Target, nitrogen fixation protein NifQ from Pseudomonadota (the sequence may be one domain of it): MNGPDRLPTRAMLFAGLLATPAVGAAACDPNRPLLASIVAGQADGAGCLPADLGLGEARCTAMLAVFFPGQTVDRRNTPAVDLPEFEELQRLLLDHRAGLHESELWVVDILTTACVGMDHLWQDLGFTGRDELTRLMQVNFPTLAAANTGDMKWKKFLYRQFCSREGIYVCPAPSCGVCKDYAKCFGPEN
Starting binder, a 66-residue minibinder: MSEKFREWLRENADEIMDRLIELKKQGSVRDIVAYLKEVFPDSEESRKARIQLWQLLIDYDPDNFD

The two are predicted to dock like this:
């Protein structure tokens, strides 16, 4: 159940973040428990998110104060990765946001930041399982969630949507590791 | 993307992907980004190539290649 007082478990971090109710719109925002899980996961060493979750220090501090009043959590100092190509992924997500909660704007940037990772997207977000990512997508990006009909891994799905939007050929995976032929991805018709 | 650049990509894609896959095995996203920036200086055609290579790297699965 609970670990020693000096070594909080992930479950203790999560519960602690939610211990003081938020006020106003934040109290019932469906993103509050999702962000608590992301923050607890990051603090526990899960995922690839930097300490500011990709929001920048000022916006991250504001988010934590609004959603988790009175709480502090020692977050891991993971270096951020700057990938300017991902501005267009951010735009894709913004265009598909539900438009129901201002917190969606934080989620867009956190999700974009996690997409630079090389694991499953729910792992890179620091979630405990795919169900949390499914809920995050349904709450924040319902049209994208509906479009992922093939049960495709979320990062693969999002990146293919991004490539399609940018007019970039989505090259099929090679048929085997021994006879790689990535040259076919750059043919005249592609 | 110019045909000269596309031909260069065809000639070098396997070597570039071998390097990217090795960096992915090491778990170093920073090194992947640094390598792509070293190989592809900033330009619009380089940007699309980097995105396409990144998509291929995301799709890479050493057990079944899908």
């Amino acid at each position: 159940m609970n670990g020693p007082d000096r070594l909080p478990t992930r479950a203790m971090l999560f519960a602690g973040l939610l211990a003081t109710p938020a006020v106003g719109a934040a109290a019932c925002d469906p993103n509050r428990p999702l962000l608590a899980s992301i923050v607890a996961g990051q603090a526990d060493g899960a995922g690839c998110l930097p300490a500011d979750l990709g929001l920048g220090e000022a916006r991250c501090t504001a988010m934590l104060a609004v959603f988790f009043p009175g709480q502090t959590v020692d977050r891991r100092n993971t270096p951020a990765v700057d990938l300017p190509e991902f501005e267009e992924l951010q735009r894709l997500l913004l265009d598909h946001r539900a438009g129901l909660h201002e917190s969606e704007l934080w989620v867009v940037d956190i999700l974009t930041t996690a997409c630079v990772g090389m694991d499953h997207l729910w792992q890179d977000l620091g979630f405990t399982g795919r169900d949390e990512l499914t809920r995050l997508m349904q709450v924040n990006f319902p049209t994208l969630a509906a479009a992922n009909t093939g049960d495709m891994k979320w990062k693969k799905f999002l990146y293919r949507q991004f490539c399609s939007r940018e007019g970039i050929y989505v090259c099929p995976a090679p048929s085997c590791g021994v006879c790689k032929d990535y040259a076919k991805c750059f043919g005249p018709e592609n | 993307m110019s045909e000269k650049f596309r031909e260069w990509l065809r000639e070098n894609a396997d070597e570039i992907m071998d390097r990217l896959i090795e960096l992915k095995k090491q778990g170093s996203v920073r090194d992947i980004v640094a390598y792509l920036k070293e190989v592809f200086p900033d330009s619009e055609e380089s940007r699309k190539a980097r995105i396409q290579l990144w998509q291929l790297l995301i799709d890479y699965d050493p057990d079944n290649f899908d």

The structures and binding effects described here were all computed, not measured.

What Val33Asn/Gln52Phe did to predicted binding was weaken it, by a large margin, so the starting design remained the running best. Val33, on the binder's second helix, had packed against the target's Val81 and Leu83. Gln52, on the third helix, had packed on Ile168 and Phe186 while its side chain hydrogen-bonded to the backbone of Tyr169 and Cys185. The mutant gave no reliable pose. Phenylalanine cannot make such side-chain hydrogen bonds, and asparagine is a poor match for a hydrophobic patch; either loss may have contributed.

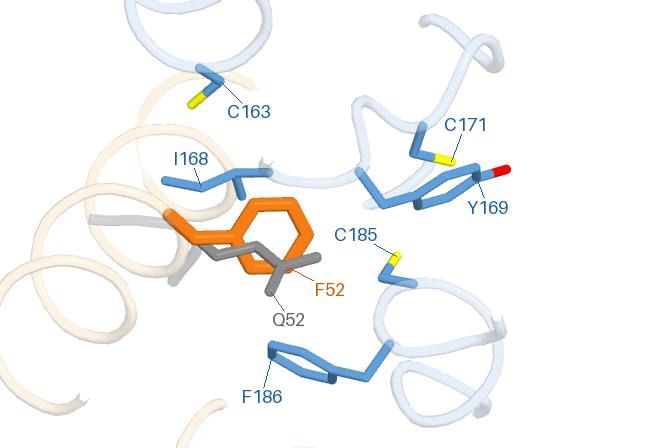
Close-up of Gln52Phe near target residues Ile168, Tyr169, Cys185 and Phe186, with the old side chain in gray, the new one in orange and the target in blue. Only one of the repeated predictions is pictured each time, with dashes for its possible hydrogen bonds; some don't hold up in repeat predictions, and the text doesn't count them.

All told, the Met17Gln/Arg50Val variant was predicted to bind the target far more weakly, and it was set aside. Met17, on the first helix, had packed on the target's Tyr182; Arg50, on the third, had formed a salt bridge with Glu85. No trustworthy placement was obtained for either new residue. Valine carries no charge to pair with Glu85, and glutamine is more polar than methionine beside an aromatic ring, which probably hurt, though the two effects cannot be separated.

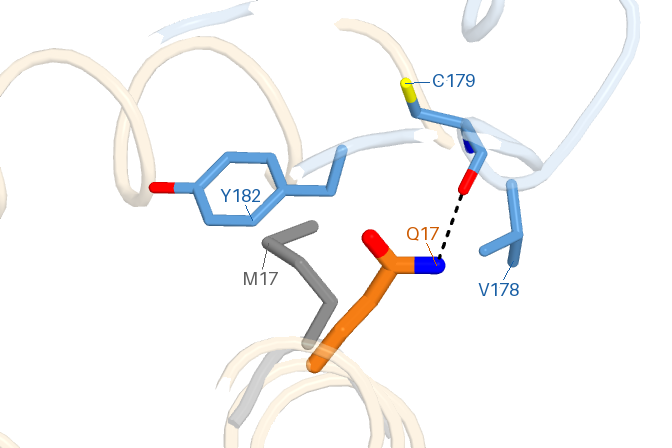
Close-up of Met17Gln near target residues Val178, Cys179 and Tyr182.

The Gln52Arg/Gln55Ala variant of the binder lost predicted affinity, plainly, and was not kept. Arg52 still packed on the target's Ile168 and Phe186 and still hydrogen-bonded to the backbone of Cys185, but exchanged the backbone of Tyr169 for that of Asn190. Ala55, one helical turn or so further along, gave up Tyr159 and Cys163 and touched Val170 instead. The small alanine probably filled less of the surface than glutamine had. A new salt bridge from the binder's Lys37 to Asp82 did not compensate.

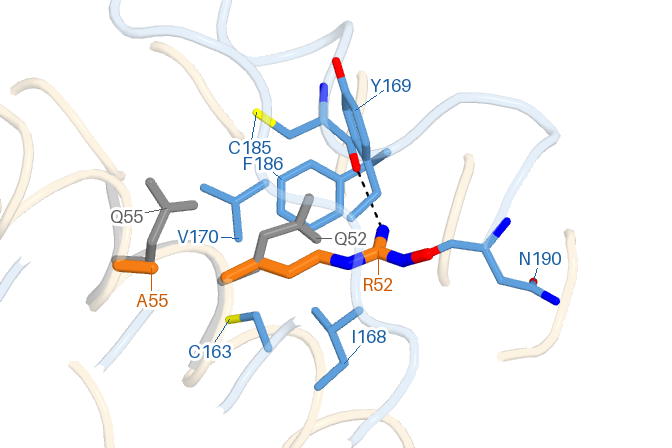
Close-up of Gln52Arg and Gln55Ala near target residues Cys163, Tyr169, Val170, Cys185 and Asn190.

Once Leu56Phe/Leu57Val was introduced, the binder became a weaker one by prediction, and the running best again stood. Leu56, on the third helix, had packed on the target's Cys171, Tyr182 and Cys185. Phe56 kept Cys171 but traded the other two for Pro174. Val57 still packed on Met118, as leucine had. The bulkier ring at 56 may have fitted this pocket poorly, although contacts made by Val29, Val33 and Ile58 shifted as well.

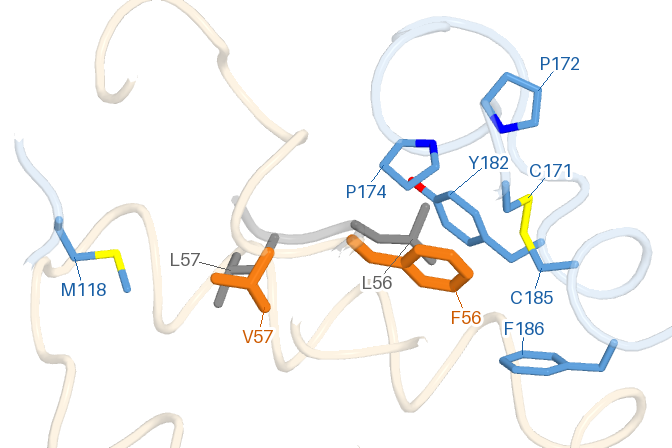
Close-up of Leu56Phe and Leu57Val near target residues Met118, Cys171, Pro174, Tyr182 and Cys185.

As for Asp14Tyr/Phe65Tyr, the binder ended up binding worse in the prediction, and the mutations were dropped. Asp14, on the first helix, had packed on the target's Lys180 and hydrogen-bonded to the backbone of Tyr182. Tyr14 kept the packing and lost the hydrogen bond. In the C-terminal loop, residue 65 went from no steady contact to packing on Ser175. Replacing an acidic residue beside Lys180 with a neutral one may have cost affinity; the binder's Gln52 also lost its hydrogen bond to Cys185.

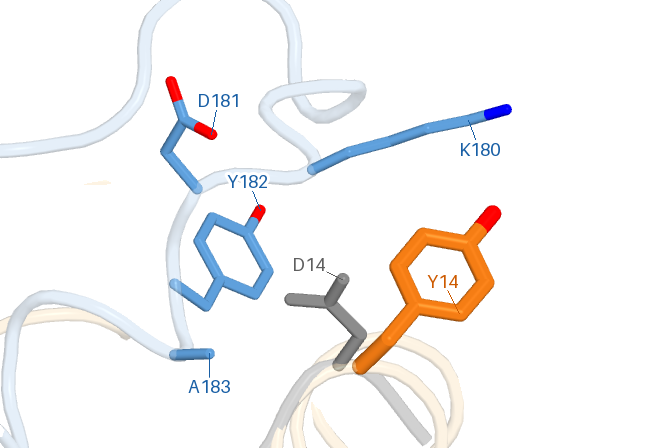
Close-up of Asp14Tyr near target residues Lys180, Asp181, Tyr182 and Ala183.

The Val29Ala/Leu56Met variant, modelled in complex with the target, was seemingly a stronger binder, and it became the running best. Ala29, on the second helix, packed on the target's Val116 and Met118, where valine had touched Val81 and Val116. Met56 kept all of leucine's contacts (Cys171, Tyr182, Cys185) and added Phe186. The binder's Gln55 also gained Val170 and a hydrogen bond to the backbone of Cys171. Methionine's longer, still hydrophobic side chain may explain the extra reach, but the two mutations were not tested apart.

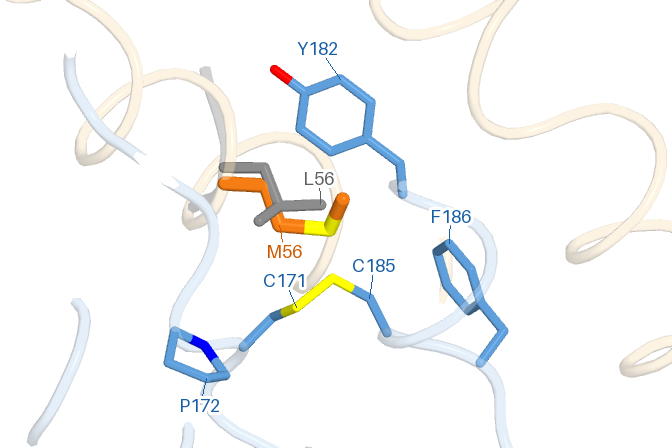
Close-up of Leu56Met near target residues Cys171, Tyr182, Cys185 and Phe186.

What Trp54Phe/Met56Lys did to predicted binding was weaken it severely; Trp54 and Met56 were retained. Trp54, on the third helix, had packed on the target's Leu83, Val116, Met118 and Tyr159, and Phe54 lost only Leu83. Lys56 fared worse, keeping Cys185 but losing Cys171, Tyr182 and Phe186. A charged side chain probably suited this largely hydrophobic pocket badly. The binder's Arg47 also lost its salt bridge with Glu166.

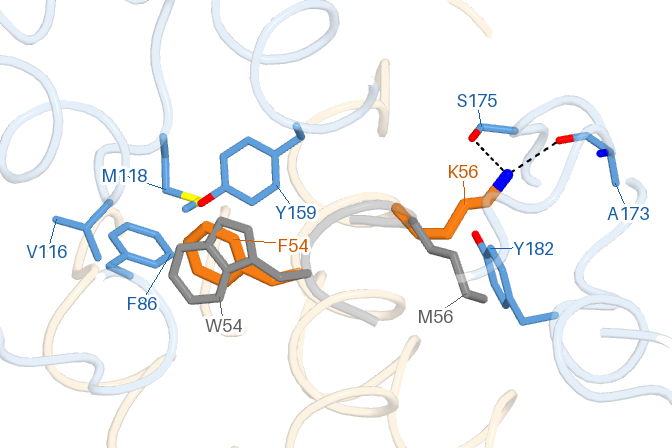
Close-up of Trp54Phe and Met56Lys near target residues Val116, Met118, Tyr159 and Tyr182.

All told, the Asp14Asn/Lys37Arg variant was predicted to bind the target about as well as before, and the running best was left unchanged. Asn14 hydrogen-bonded to the backbone of both Lys180 and Tyr182 on the target, where aspartate had reached only Tyr182. Arg37, on the second helix, merely grazed Asp82 and Pro84, and lysine had made no steady contact. The additional hydrogen bond may have been offset by the loss of a negative charge near Lys180.

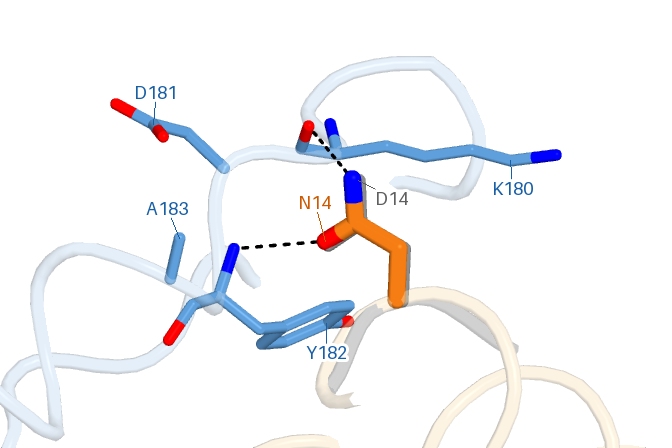
Close-up of Asp14Asn near target residues Lys180, Asp181, Tyr182 and Ala183.

The Ala29Arg/Leu53Ile variant of the binder lost a great deal of predicted affinity and was rejected. Ala29 had packed on the target's Val116 and Met118; Arg29 kept only Met118. On the third helix, Ile53 still packed on Phe186, just as leucine had. A long, charged side chain was probably unwelcome on the hydrophobic surface facing position 29. New contacts from the binder's Tyr60 to Ser175 and Cys176 did not rescue the mutant.

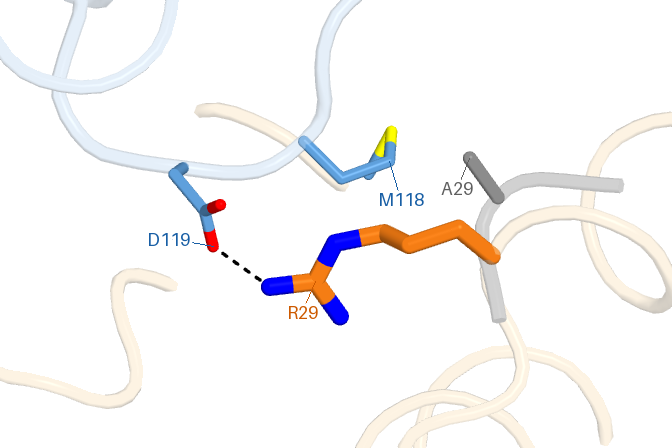
Close-up of Ala29Arg near target residues Met118 and Asp119, with the old binder laid onto the new pose.

Once Lys48Arg/Asp63Glu was introduced, the binder became neither tighter nor weaker by prediction, and the mutations were not carried forward. Lys48, on the third helix, had packed on the target's Ile168. Arg48 did the same and added hydrogen bonds to the backbone of Glu166 and Gly167. Residue 63, in the C-terminal loop, made no steady contact in either form. The contacts do not show why the new hydrogen bonds brought no predicted benefit.

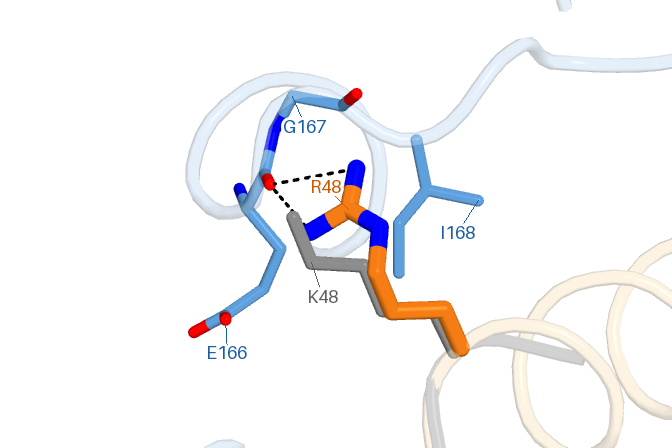
Close-up of Lys48Arg near target residues Glu166, Gly167 and Ile168.

As for Leu9Ile/Arg47Pro, the binder ended up binding far worse in the prediction, and the running best was kept. Leu9, on the first helix, had packed on the target's Phe186, while Arg47, on the third, had formed salt bridges with Glu88 and Glu166. The mutant's pose was too uncertain to assign contacts. Proline removes the positive charge and also tends to disrupt a helix, so it is the likelier culprit, though the pair was tested only together.

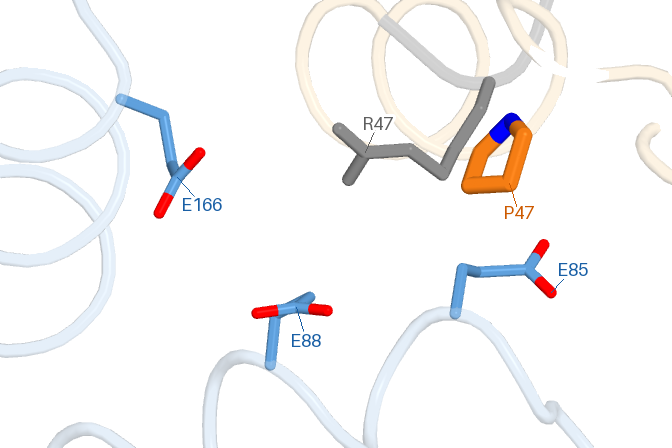
Close-up of Arg47Pro near target residues Glu85, Glu88 and Glu166.

The Gln52Leu/Gln55Met variant, modelled in complex with the target, was seemingly a much weaker binder, and both glutamines stayed. Leu52 still packed on the target's Ile168 and Phe186, but the hydrogen bonds to the backbone of Tyr169 and Cys185 vanished. Met55 lost Cys163, Val170 and its hydrogen bond to the backbone of Cys171, packing on Tyr159 instead. Neither hydrophobic side chain could replace the lost polar contacts, which probably accounts for much of the decline.

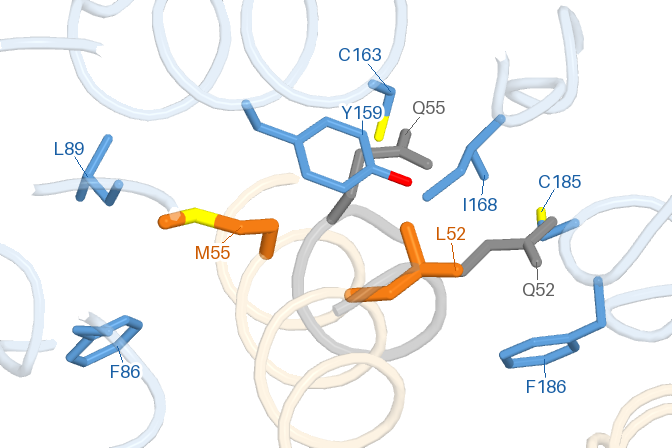
Close-up of Gln52Leu and Gln55Met near target residues Tyr159, Cys163, Ile168, Cys185 and Phe186.

What Arg30Trp/Asn64Phe did to predicted binding was weaken it greatly, so neither mutation was adopted. Arg30, on the second helix, had made only light contact with the target's Pro79 and Val81, and Asn64, in the C-terminal loop, had only brushed Lys153. Neither new aromatic residue could be placed with confidence. The slight contacts lost do not account for so large a decline.

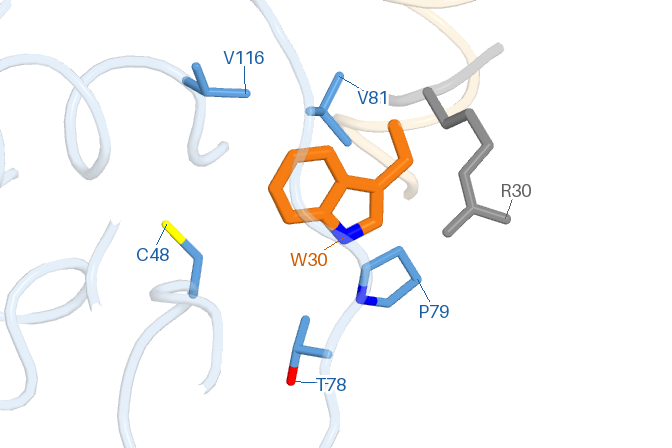
Close-up of Arg30Trp near target residues Cys48, Thr78, Pro79, Val81 and Val116.

All told, the Ile51Leu/Leu53Gly variant was predicted to bind the target far more weakly, and it was discarded. Both positions lie on the third helix: Ile51 had packed on the target's Glu85, Phe162 and Ile168, and Leu53 on Phe186. The modelled pose was not dependable. Glycine has no side chain to cover Phe186 and tends to loosen helices, a probable cause, although the change at 51 may also have mattered.

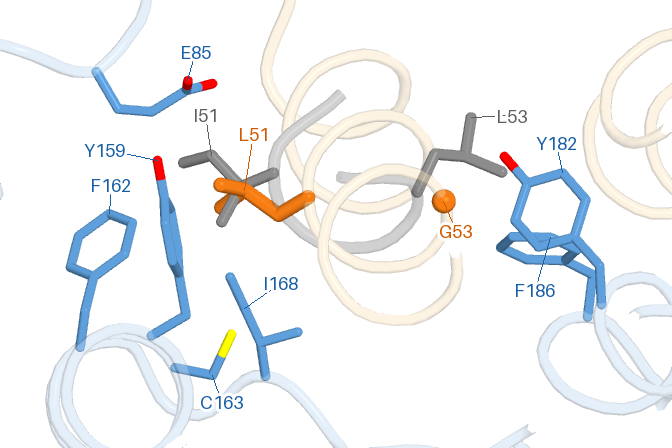
Close-up of Ile51Leu and Leu53Gly near target residues Glu85, Phe162, Ile168 and Phe186.

The Asp14Asn/Asp59Glu variant of the binder gained predicted affinity and became the running best. Asn14 again hydrogen-bonded to the backbone of the target's Lys180 and Tyr182. Glu59, near the end of the third helix, kept aspartate's packing on Lys156 and salt bridge with Arg160. Since Asp14Asn had made no difference alongside Lys37Arg, Asp59Glu may have supplied much of the gain, but it was never tested alone, and its unchanged contacts do not explain the improvement.

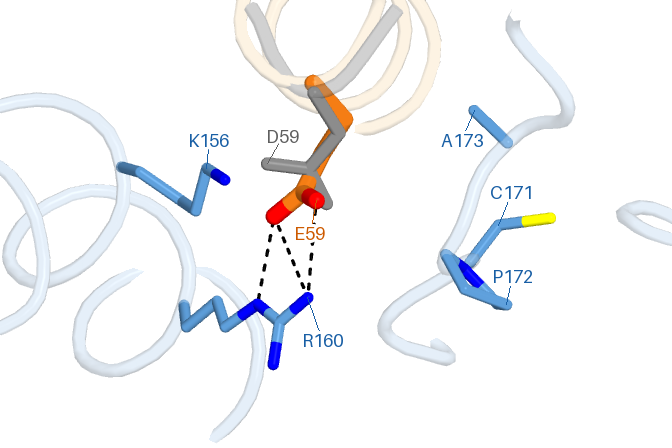
Close-up of Asp59Glu near target residues Lys156, Arg160, Cys171, Pro172 and Ala173.

Once Asp18Ala/Pro62Asp was introduced, the binder became neither a tighter nor a weaker one by prediction, and the running best was not replaced. Asp18, on the first helix, had formed a salt bridge with the target's Lys180, and Ala18 made no steady contact. In the C-terminal loop, Asp62 formed a salt bridge with Lys153 and packed on Lys156, where proline had only grazed Ser175. One salt bridge lost and another gained may roughly have balanced.

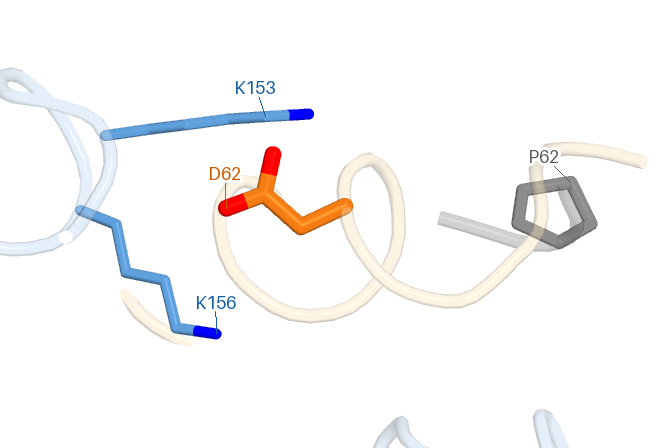
Close-up of Pro62Asp near target residues Lys153 and Lys156, with the old binder laid onto the new pose.

As for Trp54Phe/Phe65Asp, the binder ended up binding worse in the prediction, and tryptophan was retained. Trp54 had packed on the target's Leu83, Pro84, Val116, Met118 and Tyr159. Phe54 kept the last three, lost Leu83 and Pro84, and picked up Phe86. Residue 65 made no steady contact before or after. The smaller aromatic ring probably covered this hydrophobic patch less fully.

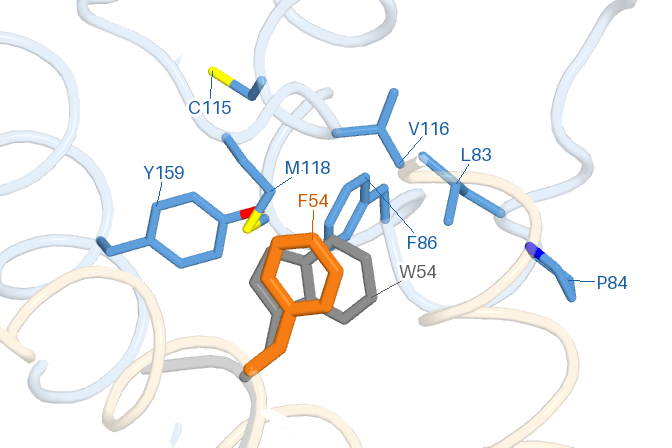
Close-up of Trp54Phe near target residues Leu83, Pro84, Phe86, Val116, Met118 and Tyr159.

The Asn14Tyr/Arg47Phe variant, modelled in complex with the target, was seemingly a far weaker binder, and it was not carried forward. Tyr14 packed on the target's Tyr182 but lost asparagine's hydrogen bonds to the backbone of Lys180 and Tyr182. Phe47 still packed on Glu85 and touched Glu88, yet the salt bridges with Glu88 and Glu166 were gone. An uncharged ring cannot neutralize these acidic residues, a likely part of the loss. The binder's Asp18 also lost its salt bridge with Lys180.

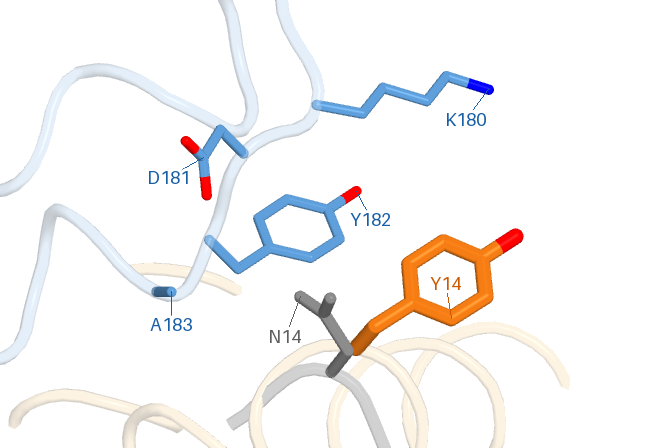
Close-up of Asn14Tyr near target residues Lys180, Asp181, Tyr182 and Ala183.

The overall best was therefore the starting design with Asp14Asn, Val29Ala, Leu56Met and Asp59Glu, predicted to bind far better than the start: MSEKFREWLRENANEIMDRLIELKKQGSARDIVAYLKEVFPDSEESRKARIQLWQMLIEYDPDNFD

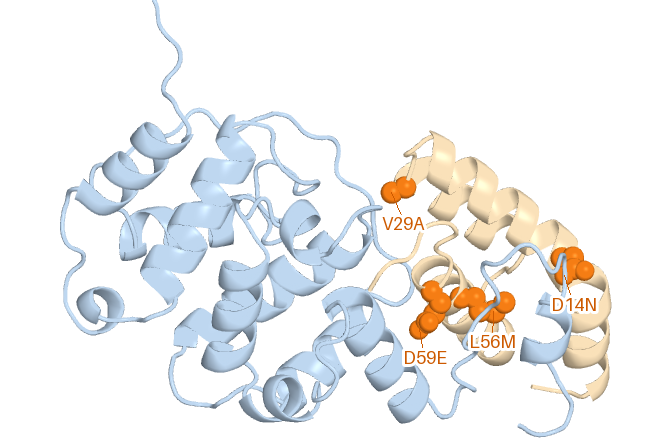
The whole final complex, with the target in pale blue, the binder in pale orange and the side chains that differ from the start as orange spheres.

The predictions favor a binder whose third helix carries most of the interface. Position 54 wants a large aromatic side chain: tryptophan spanned Leu83, Pro84, Val116, Met118 and Tyr159, and both mutants with phenylalanine there did worse. Position 56 seems to want a flexible hydrophobic residue such as methionine; phenylalanine and lysine each appeared in weaker mutants. Positions 52 and 55 favored glutamine, which combines packing with hydrogen bonds to the target's backbone; every replacement tried there accompanied a loss. Position 47 wants a positive charge facing Glu88 and Glu166, and position 50 probably does too, facing Glu85. Position 59 suits an acid beside Lys156 and Arg160, with glutamate perhaps better than aspartate.

On the first helix, position 14 favored a small polar side chain that reaches the backbone of Lys180 and Tyr182; tyrosine was in a losing mutant both times. On the second helix, position 29 seems to favor a small hydrophobic residue, alanine, over arginine. What to avoid, then, is charge against the hydrophobic patches, and proline or glycine within the third helix. Most mutations were tested in pairs, so these preferences remain provisional, and none has been shown to hold in a real complex.